Nanobody substitutions against a gamma-butyrobetaine hydroxylase-like domain

The target is a gamma-butyrobetaine hydroxylase-like N-terminal domain-containing protein from Gammaproteobacteria. The site lies mostly on its strands, with a few adjoining loop residues.

Target sequence: MQPKTKPTDIILHNQSRTLELLFDNGERFQLPWEYLRVFSPSKEVRARFGKDRILVLDKQDVVLEKIKPIGNYAVKLYFSDGHNSGLYDWRFLYELGINQASYWQEHLDRVAQLDN

Starting nanobody sequence: QWQLVESGGGLVQAGGSLRLSCTASGFTLGDYAVGWYRQTAGNEREWVAFILRSGSTDYADSVKGRFTISRDNAKNTVYLQMNSLKPEDTAVYYCAAGWFVSDGGIGGYDYWGQGTPVTVSS

Structure prediction before any mutation:
Amino acid sequence: MQPKTKPTDIILHNQSRTLELLFDNGERFQLPWEYLRVFSPSKEVRARFGKDRILVLDKQDVVLEKIKPIGNYAVKLYFSDGHNSGLYDWRFLYELGINQASYWQEHLDRVAQLDN
Amino acid sequence: QWQLVESGGGLVQAGGSLRLSCTASGFTLGDYAVGWYRQTAGNEREWVAFILRSGSTDYADSVKGRFTISRDNAKNTVYLQMNSLKPEDTAVYYCAAGWFVSDGGIGGYDYWGQGTPVTVSS
């Protein structure tokens, strides 16, 4: 069975500050708004290119204010800091979900190195 | 023309019941998640319940156990059955349909109804 990678449901949780994604292959992810902002796929951040991406800081209080569907393949996320240039396609959102723990640890490690 | 239309609101005594309907025309409601919201004068719109495309449901704590959201795709309609109504349930009730639902914030829904008023007298 080949799982589909398209969301069947998207839930915005204001209390926990997460975006919940249910994919048609049965995977379910809870993605913090800060995590989505830090790993924005916009050219300004280049989140998909590992250690060469701009280190995004101080987004623990960011609010995801709006989600706009783009065709049938992506969403655009509007954050309270004015950032809205990232196009989150379904494949990237799935990647963020699957790699949440490791990507977030990579971010924390990069932040810790600034203190050194 | 694409529309969502709420119906079934009205005046009811405390302890009574109402069933609200949210009917789509011009699009297939079954392709969307649907949320119910309510608003009282001078307050922000409050989430009440949602039903996902998968059929999964959830409710605000203030209505859990009294309200039931359901879907009938053959009628292109989502229902909110409201039992054991209280005066604090008095509000204008709105349905919204979109690729996502929210337990807060109202941005990003594709379709909103115009609202149906519900008044619960003591």
């Amino acid at each position: 069975m080949q799982p589909k990678t398209k969301p069947t449901d998207i839930i915005l949780h204001n209390q926990s500050r997460t975006l919940e994604l249910l994919f048609d292959n049965g995977e379910r992810f809870q993605l913090p708004w800060e995590y989505l902002r830090v790993f924005s796929p916009s050219k300004e951040v280049r989140a998909r290119f590992g250690k060469d991406r701009i280190l995004v800081l101080d987004k623990q209080d960011v609010v995801l204010e709006k989600i706009k569907p783009i065709g049938n393949y992506a969403v655009k996320l509007y954050f309270s800091d004015g950032h809205n240039s990232g196009l989150y396609d379904w494949r990237f959102l799935y990647e963020l979900g699957i790699n949440q723990a490791s990507y977030w640890q990579e971010h924390l490690d990069r932040v810790a190195q600034l203190d050194n | 023309q694409w529309q969502l239309v709420e119906s079934g609101g009205g005046l009811v005594q405390a302890g009574g019941s109402l069933r609200l309907s949210c009917t789509a025309s011009g699009f297939t409601l079954g392709d969307y998640a649907v949320g119910w919201y309510r608003q009282t004068a001078g307050n922000e719109r409050e989430w009440v319940a949602f039903i996902l495309r998968s059929g999964s449901t959830d409710y605000a704590d203030s209505v859990k156990g009294r309200f039931t959201i359901s879907r009938d795709n053959a009628k292109n309609t989502v229902y909110l059955q409201m039992n054991s109504l209280k005066p604090e349930d008095t509000a204008v009730y709105y349905c919204a349909a979109g690729w996502f639902v929210s337990d807060g914030g109202i941005g990003g829904y594709d379709y909103w109804g115009q609202g149906t008023p519900v008044t619960v007298s003591s």

Every structure here is a computed model, and every binding outcome is predicted from those models rather than measured. Numbering is sequential along each chain.

In the starting design, the nanobody's CDR2 meets target residues P7 to D9 and I11. Its CDR3 pairs backbone to backbone with target I10 and L12 and reaches across to I67 and P69. Each mutant is built on, and compared with, the best design so far, called the incumbent.

Problem: Is the interaction with the target likely to be reinforced by R53→N with F100→L?

Solution: No, it is predicted to stay as is. Binder N53 keeps a backbone hydrogen bond to target D9 but loses arginine's bonds to P7 and T8, and binder L100 gives up target L12. These contacts appear dispensable or offset elsewhere, and the start remains the incumbent.

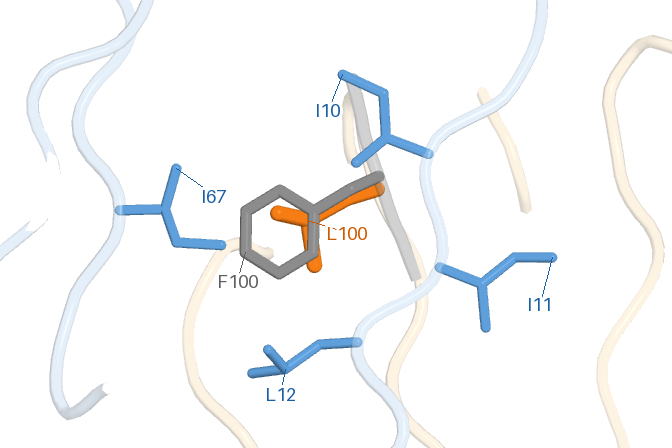
F100→L beside target I10, I11, L12 and I67, with the old side chain gray, the new one orange and target residues blue. Only one of the repeated predictions is pictured each time, with dashes for its possible hydrogen bonds; some don't hold up in repeat predictions, and the text doesn't count them.

Problem: Evaluate L52→Y with D110→F: better binder, worse binder, or equivalent?

Solution: A worse binder, by prediction. Binder L52 packs against target D9 and I11, binder D110 has no lasting contact, and the mutant cannot be placed reliably. Tyrosine may be too bulky, but neither substitution is tested alone.

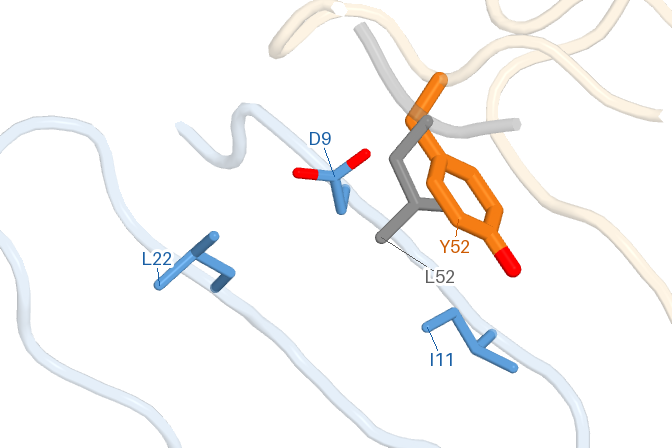
L52→Y with target D9, I11 and L22.

Problem: Is D103→F a neutral change as far as binding goes?

Solution: No, it is predicted to be detrimental. Binder D103 hydrogen-bonds to target H13 and the backbones of L12 and N14. With phenylalanine no dependable arrangement emerges, plausibly because the ring cannot replace aspartate's polar contacts.

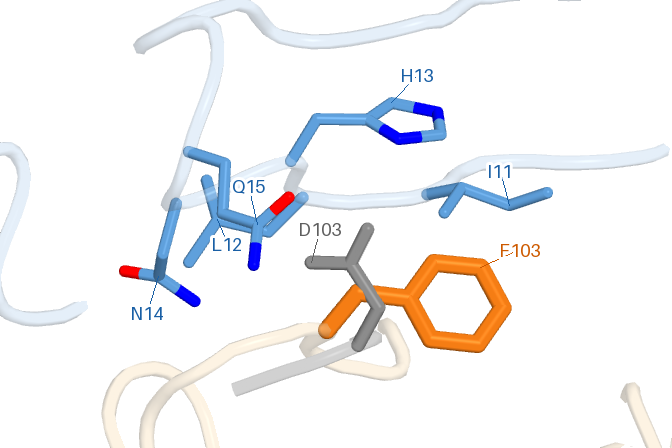
D103→F with target residues I11 to Q15.

Problem: Are V101→A and S102→Q together likely to reinforce the interaction?

Solution: Yes, it is predicted to be reinforced, and this mutant becomes the incumbent. Binder A101 loses packing on target I11 but keeps the backbone pairing. The longer Q102 retains a hydrogen bond to target N14 and adds packing on L12, while binder W99 moves from target W90 to I67 and V75. Either substitution could be responsible.

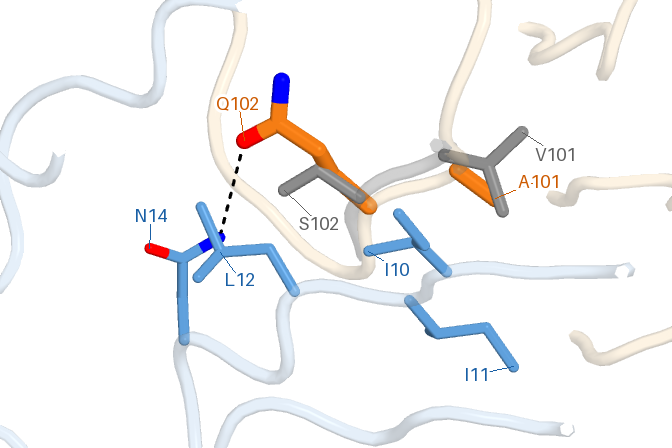
V101→A and S102→Q with target I10, I11, L12 and N14.

Problem: Does D103→A give a better, worse or equivalent binder?

Solution: A worse one in the models, with no trustworthy pose. Alanine cannot make aspartate's side-chain bonds to target H13 and N14. Since small and large nonpolar replacements both fall short, lost polarity is a likelier cause than crowding.

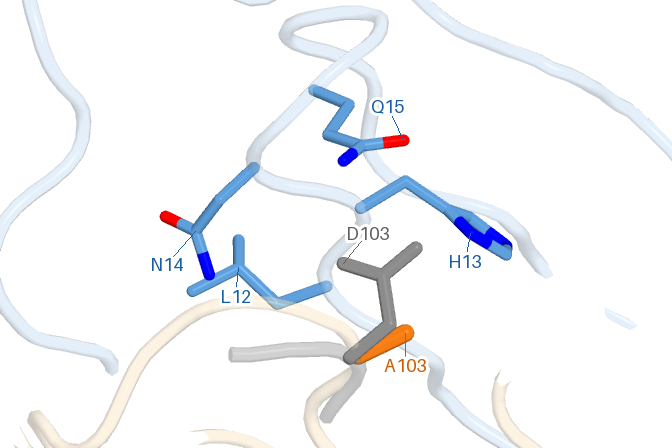
D103→A with target L12, H13, N14 and Q15.

Problem: Is L52→V neutral for binding?

Solution: No, it is predicted to be highly beneficial, and valine joins the incumbent. It packs against target D9 and I11 as leucine does, while binder S54 gains a backbone hydrogen bond to D9. The shorter side chain may let CDR2 settle closer to the strand.

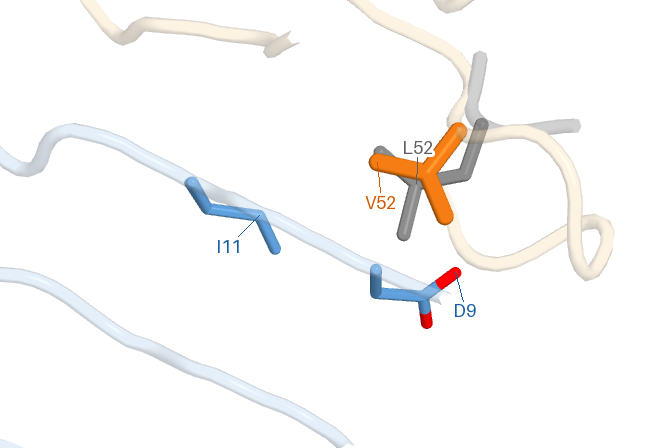
L52→V with target D9 and I11.

Problem: Is the interaction likely to be reinforced by F50→H with S54→V?

Solution: No, it is expected to be undermined. Binder H50 only grazes target I11, where phenylalanine packs. Binder V54 adds packing on target T8 but lacks the hydroxyl that bonds to D9. Either loss could outweigh the contacts gained elsewhere.

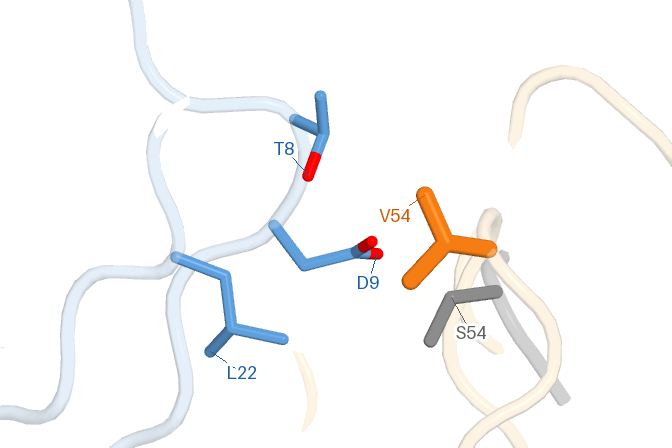
S54→V with target T8, D9 and L22.

Problem: Evaluate W99→R with Q102→W: better, worse, or equivalent?

Solution: Predicted binding is worse. Binder W99 covers target I10, I67, P69 and V75, whereas arginine keeps only P69. Binder W102 adds packing along target L64 to I67, which apparently does not make up for uncovering that hydrophobic patch.

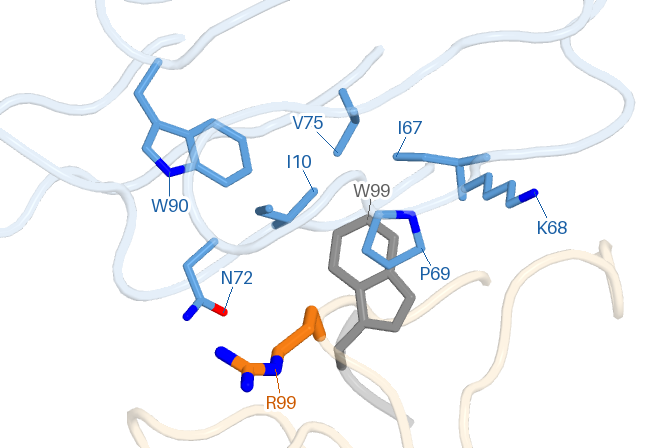
W99→R with target residues including I10, I67, P69 and V75.

Problem: Is R53→M with A101→M a neutral change?

Solution: No, it is computed to be severely detrimental, leaving no reliable pose. Removing binder R53 should ease repulsion from target K6, so suspicion falls on binder M101, whose bulk may obstruct backbone pairing with target I10 and L12. This pair alone cannot settle that.

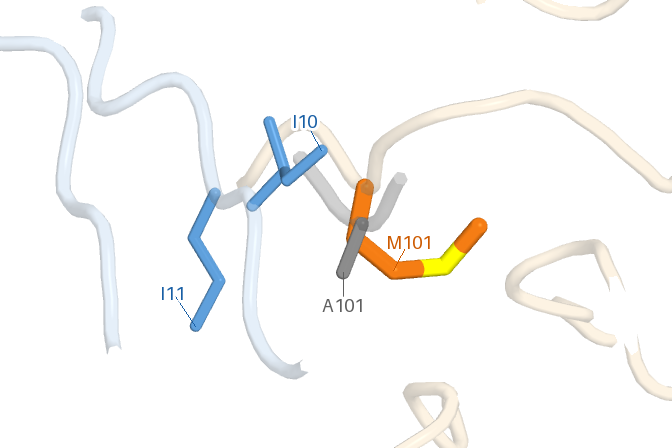
A101→M with target I10 and I11.

Problem: Are F100→I and Q102→G likely to reinforce the interaction?

Solution: No, the modelled interaction is undermined. Binder I100 trades target L12 for I67 and P69, and binder G102 hardly reaches L12 and loses the bond to target N14. Binder W99 also slips off target P69 and V75. Poorer coverage of L12 and a displaced tryptophan may both contribute.

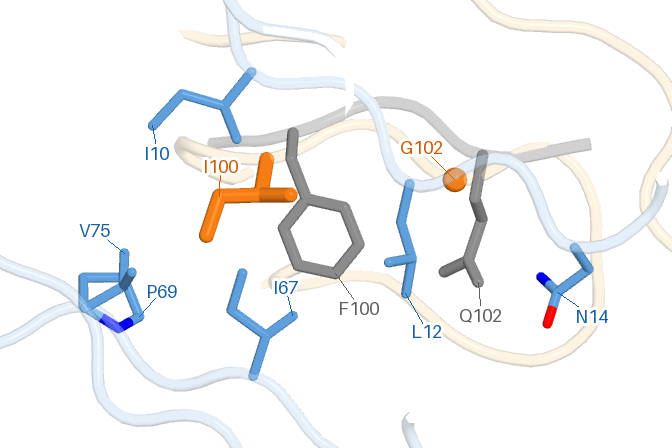
F100→I and Q102→G with target I10, L12, N14, I67, P69 and V75.

Problem: Evaluate V52→T with F100→Y: better binder, worse binder, or equivalent?

Solution: A better binder by prediction, and the new incumbent. Binder T52, shaped like valine, keeps the packing on target D9 and I11 and adds a hydrogen bond to D9. Binder Y100 holds target I10 and L12 and also reaches I67, and binder A101 now rests against target I11. The credit cannot be divided between the substitutions.

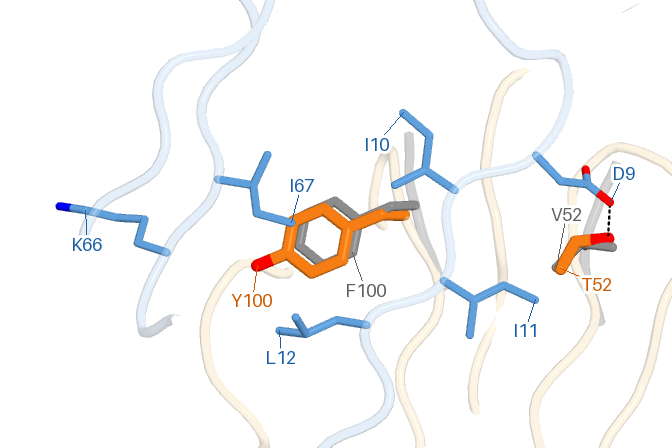
V52→T and F100→Y with target D9 to L12, K66 and I67.

Problem: Is R53→Q neutral as far as binding goes?

Solution: Yes, it is predicted to be neutral, so the incumbent stays. Arginine only brushes target P7, T8 and D9, and glutamine brushes the last two, so little seems to be at stake.

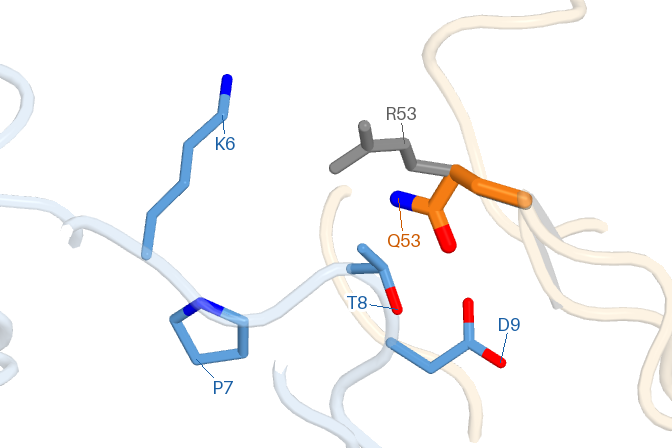
R53→Q with target K6, P7, T8 and D9.

Problem: Is S56→R likely to reinforce the interaction?

Solution: No, predicted binding is left as is, and serine stays. Serine skims target D9 and R28, while arginine packs on I11 and forms a salt bridge with E20. Its closeness to the positive charge of target R28 may cancel those gains.

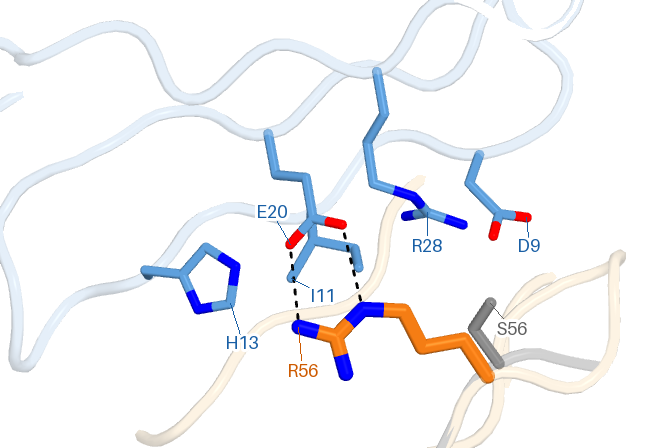
S56→R with target D9, I11, H13, E20 and R28.

Problem: Does A101→F give a better, worse or equivalent binder?

Solution: A far worse one, by prediction. The backbone bonds to target I10 and L12 survive, but packing on I11 disappears, and binder W99 loses target V75. These modest losses do not fully explain the drop, though the ring may strain a closely paired segment.

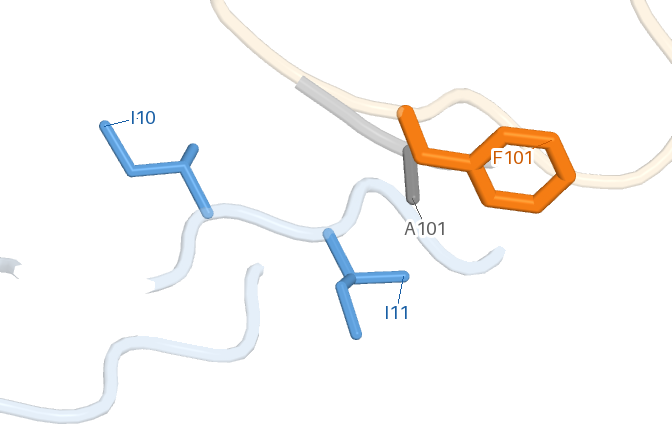
A101→F with target I10 and I11.

Problem: Is R53→E with S54→K a neutral change?

Solution: No, it is predicted to be strongly detrimental, and the mutant's placement is uncertain. Binder R53 contributes little contact, but binder S54 bonds to target D9 through both backbone and side chain. Losing that hydroxyl, or bringing a negative glutamate near D9, could be the cause.

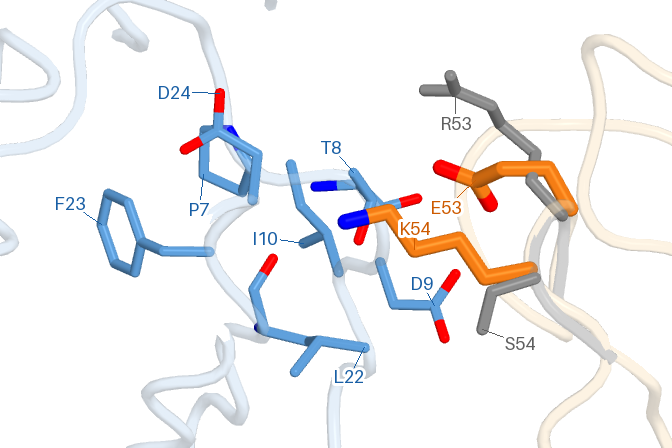
R53→E and S54→K laid onto the incumbent's pose, with target P7 to I10 and L22 to D24.

Problem: Is the interaction likely to be reinforced by S56→G?

Solution: No, it is expected to stay about the same, and the incumbent is kept. Glycine drops serine's faint contacts with target D9 and R28, which seem to matter little.

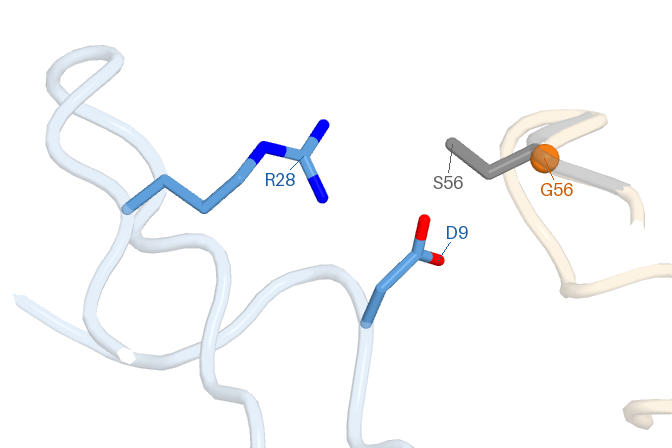
S56→G with target D9 and R28.

Problem: Evaluate Q102→R: better binder, worse binder, or equivalent?

Solution: A worse binder in the models, so glutamine stays. Both side chains lie against target L12, and binder R53 even gains a bond to the backbone of target T8. The contacts do not explain this result.

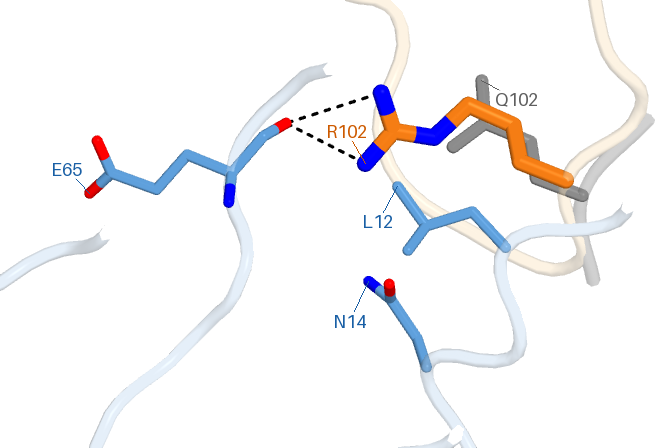
Q102→R with target L12, N14 and E65.

The best design overall carries L52→T, F100→Y, V101→A and S102→Q. It is predicted to bind far better than the start, with a confidently modelled interface.

Final sequence: QWQLVESGGGLVQAGGSLRLSCTASGFTLGDYAVGWYRQTAGNEREWVAFITRSGSTDYADSVKGRFTISRDNAKNTVYLQMNSLKPEDTAVYYCAAGWYAQDGGIGGYDYWGQGTPVTVSS

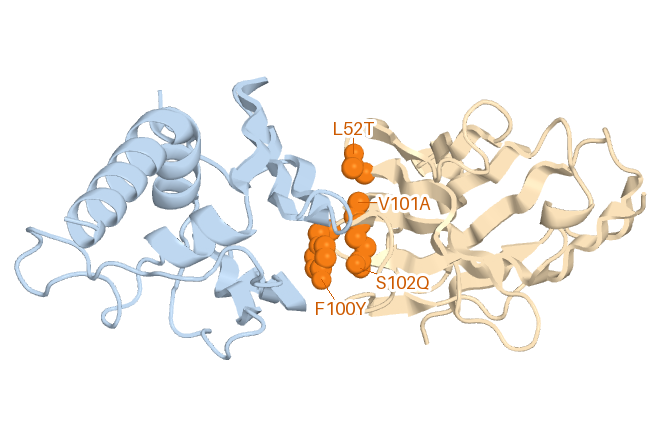
The final complex, with the target pale blue, the binder pale orange and side chains that differ from the start as orange spheres.

The predictions favor a binder whose positions 101 and 103 pair with the backbone of target I10 and L12. Position 101 does best when small, and 103 as aspartate beside target H13 and N14. Tryptophan at 99 and an aromatic ring at 100 cover the target's hydrophobic I10, L12, I67, P69 and V75, while glutamine at 102 lies against L12. In CDR2, the models favor phenylalanine at 50 on target I11, a compact branched threonine or valine at 52, and serine at 54 to bond with target D9.

Binder positions 53 and 56 tolerate some variation without predicted gain. The predictions argue against bulk at 101, nonpolar residues at 103 and arginine at 102. Less certainly, because they occur only in paired substitutions, they also disfavor a large ring at 52, arginine at 99 and removal of the hydroxyl at 54.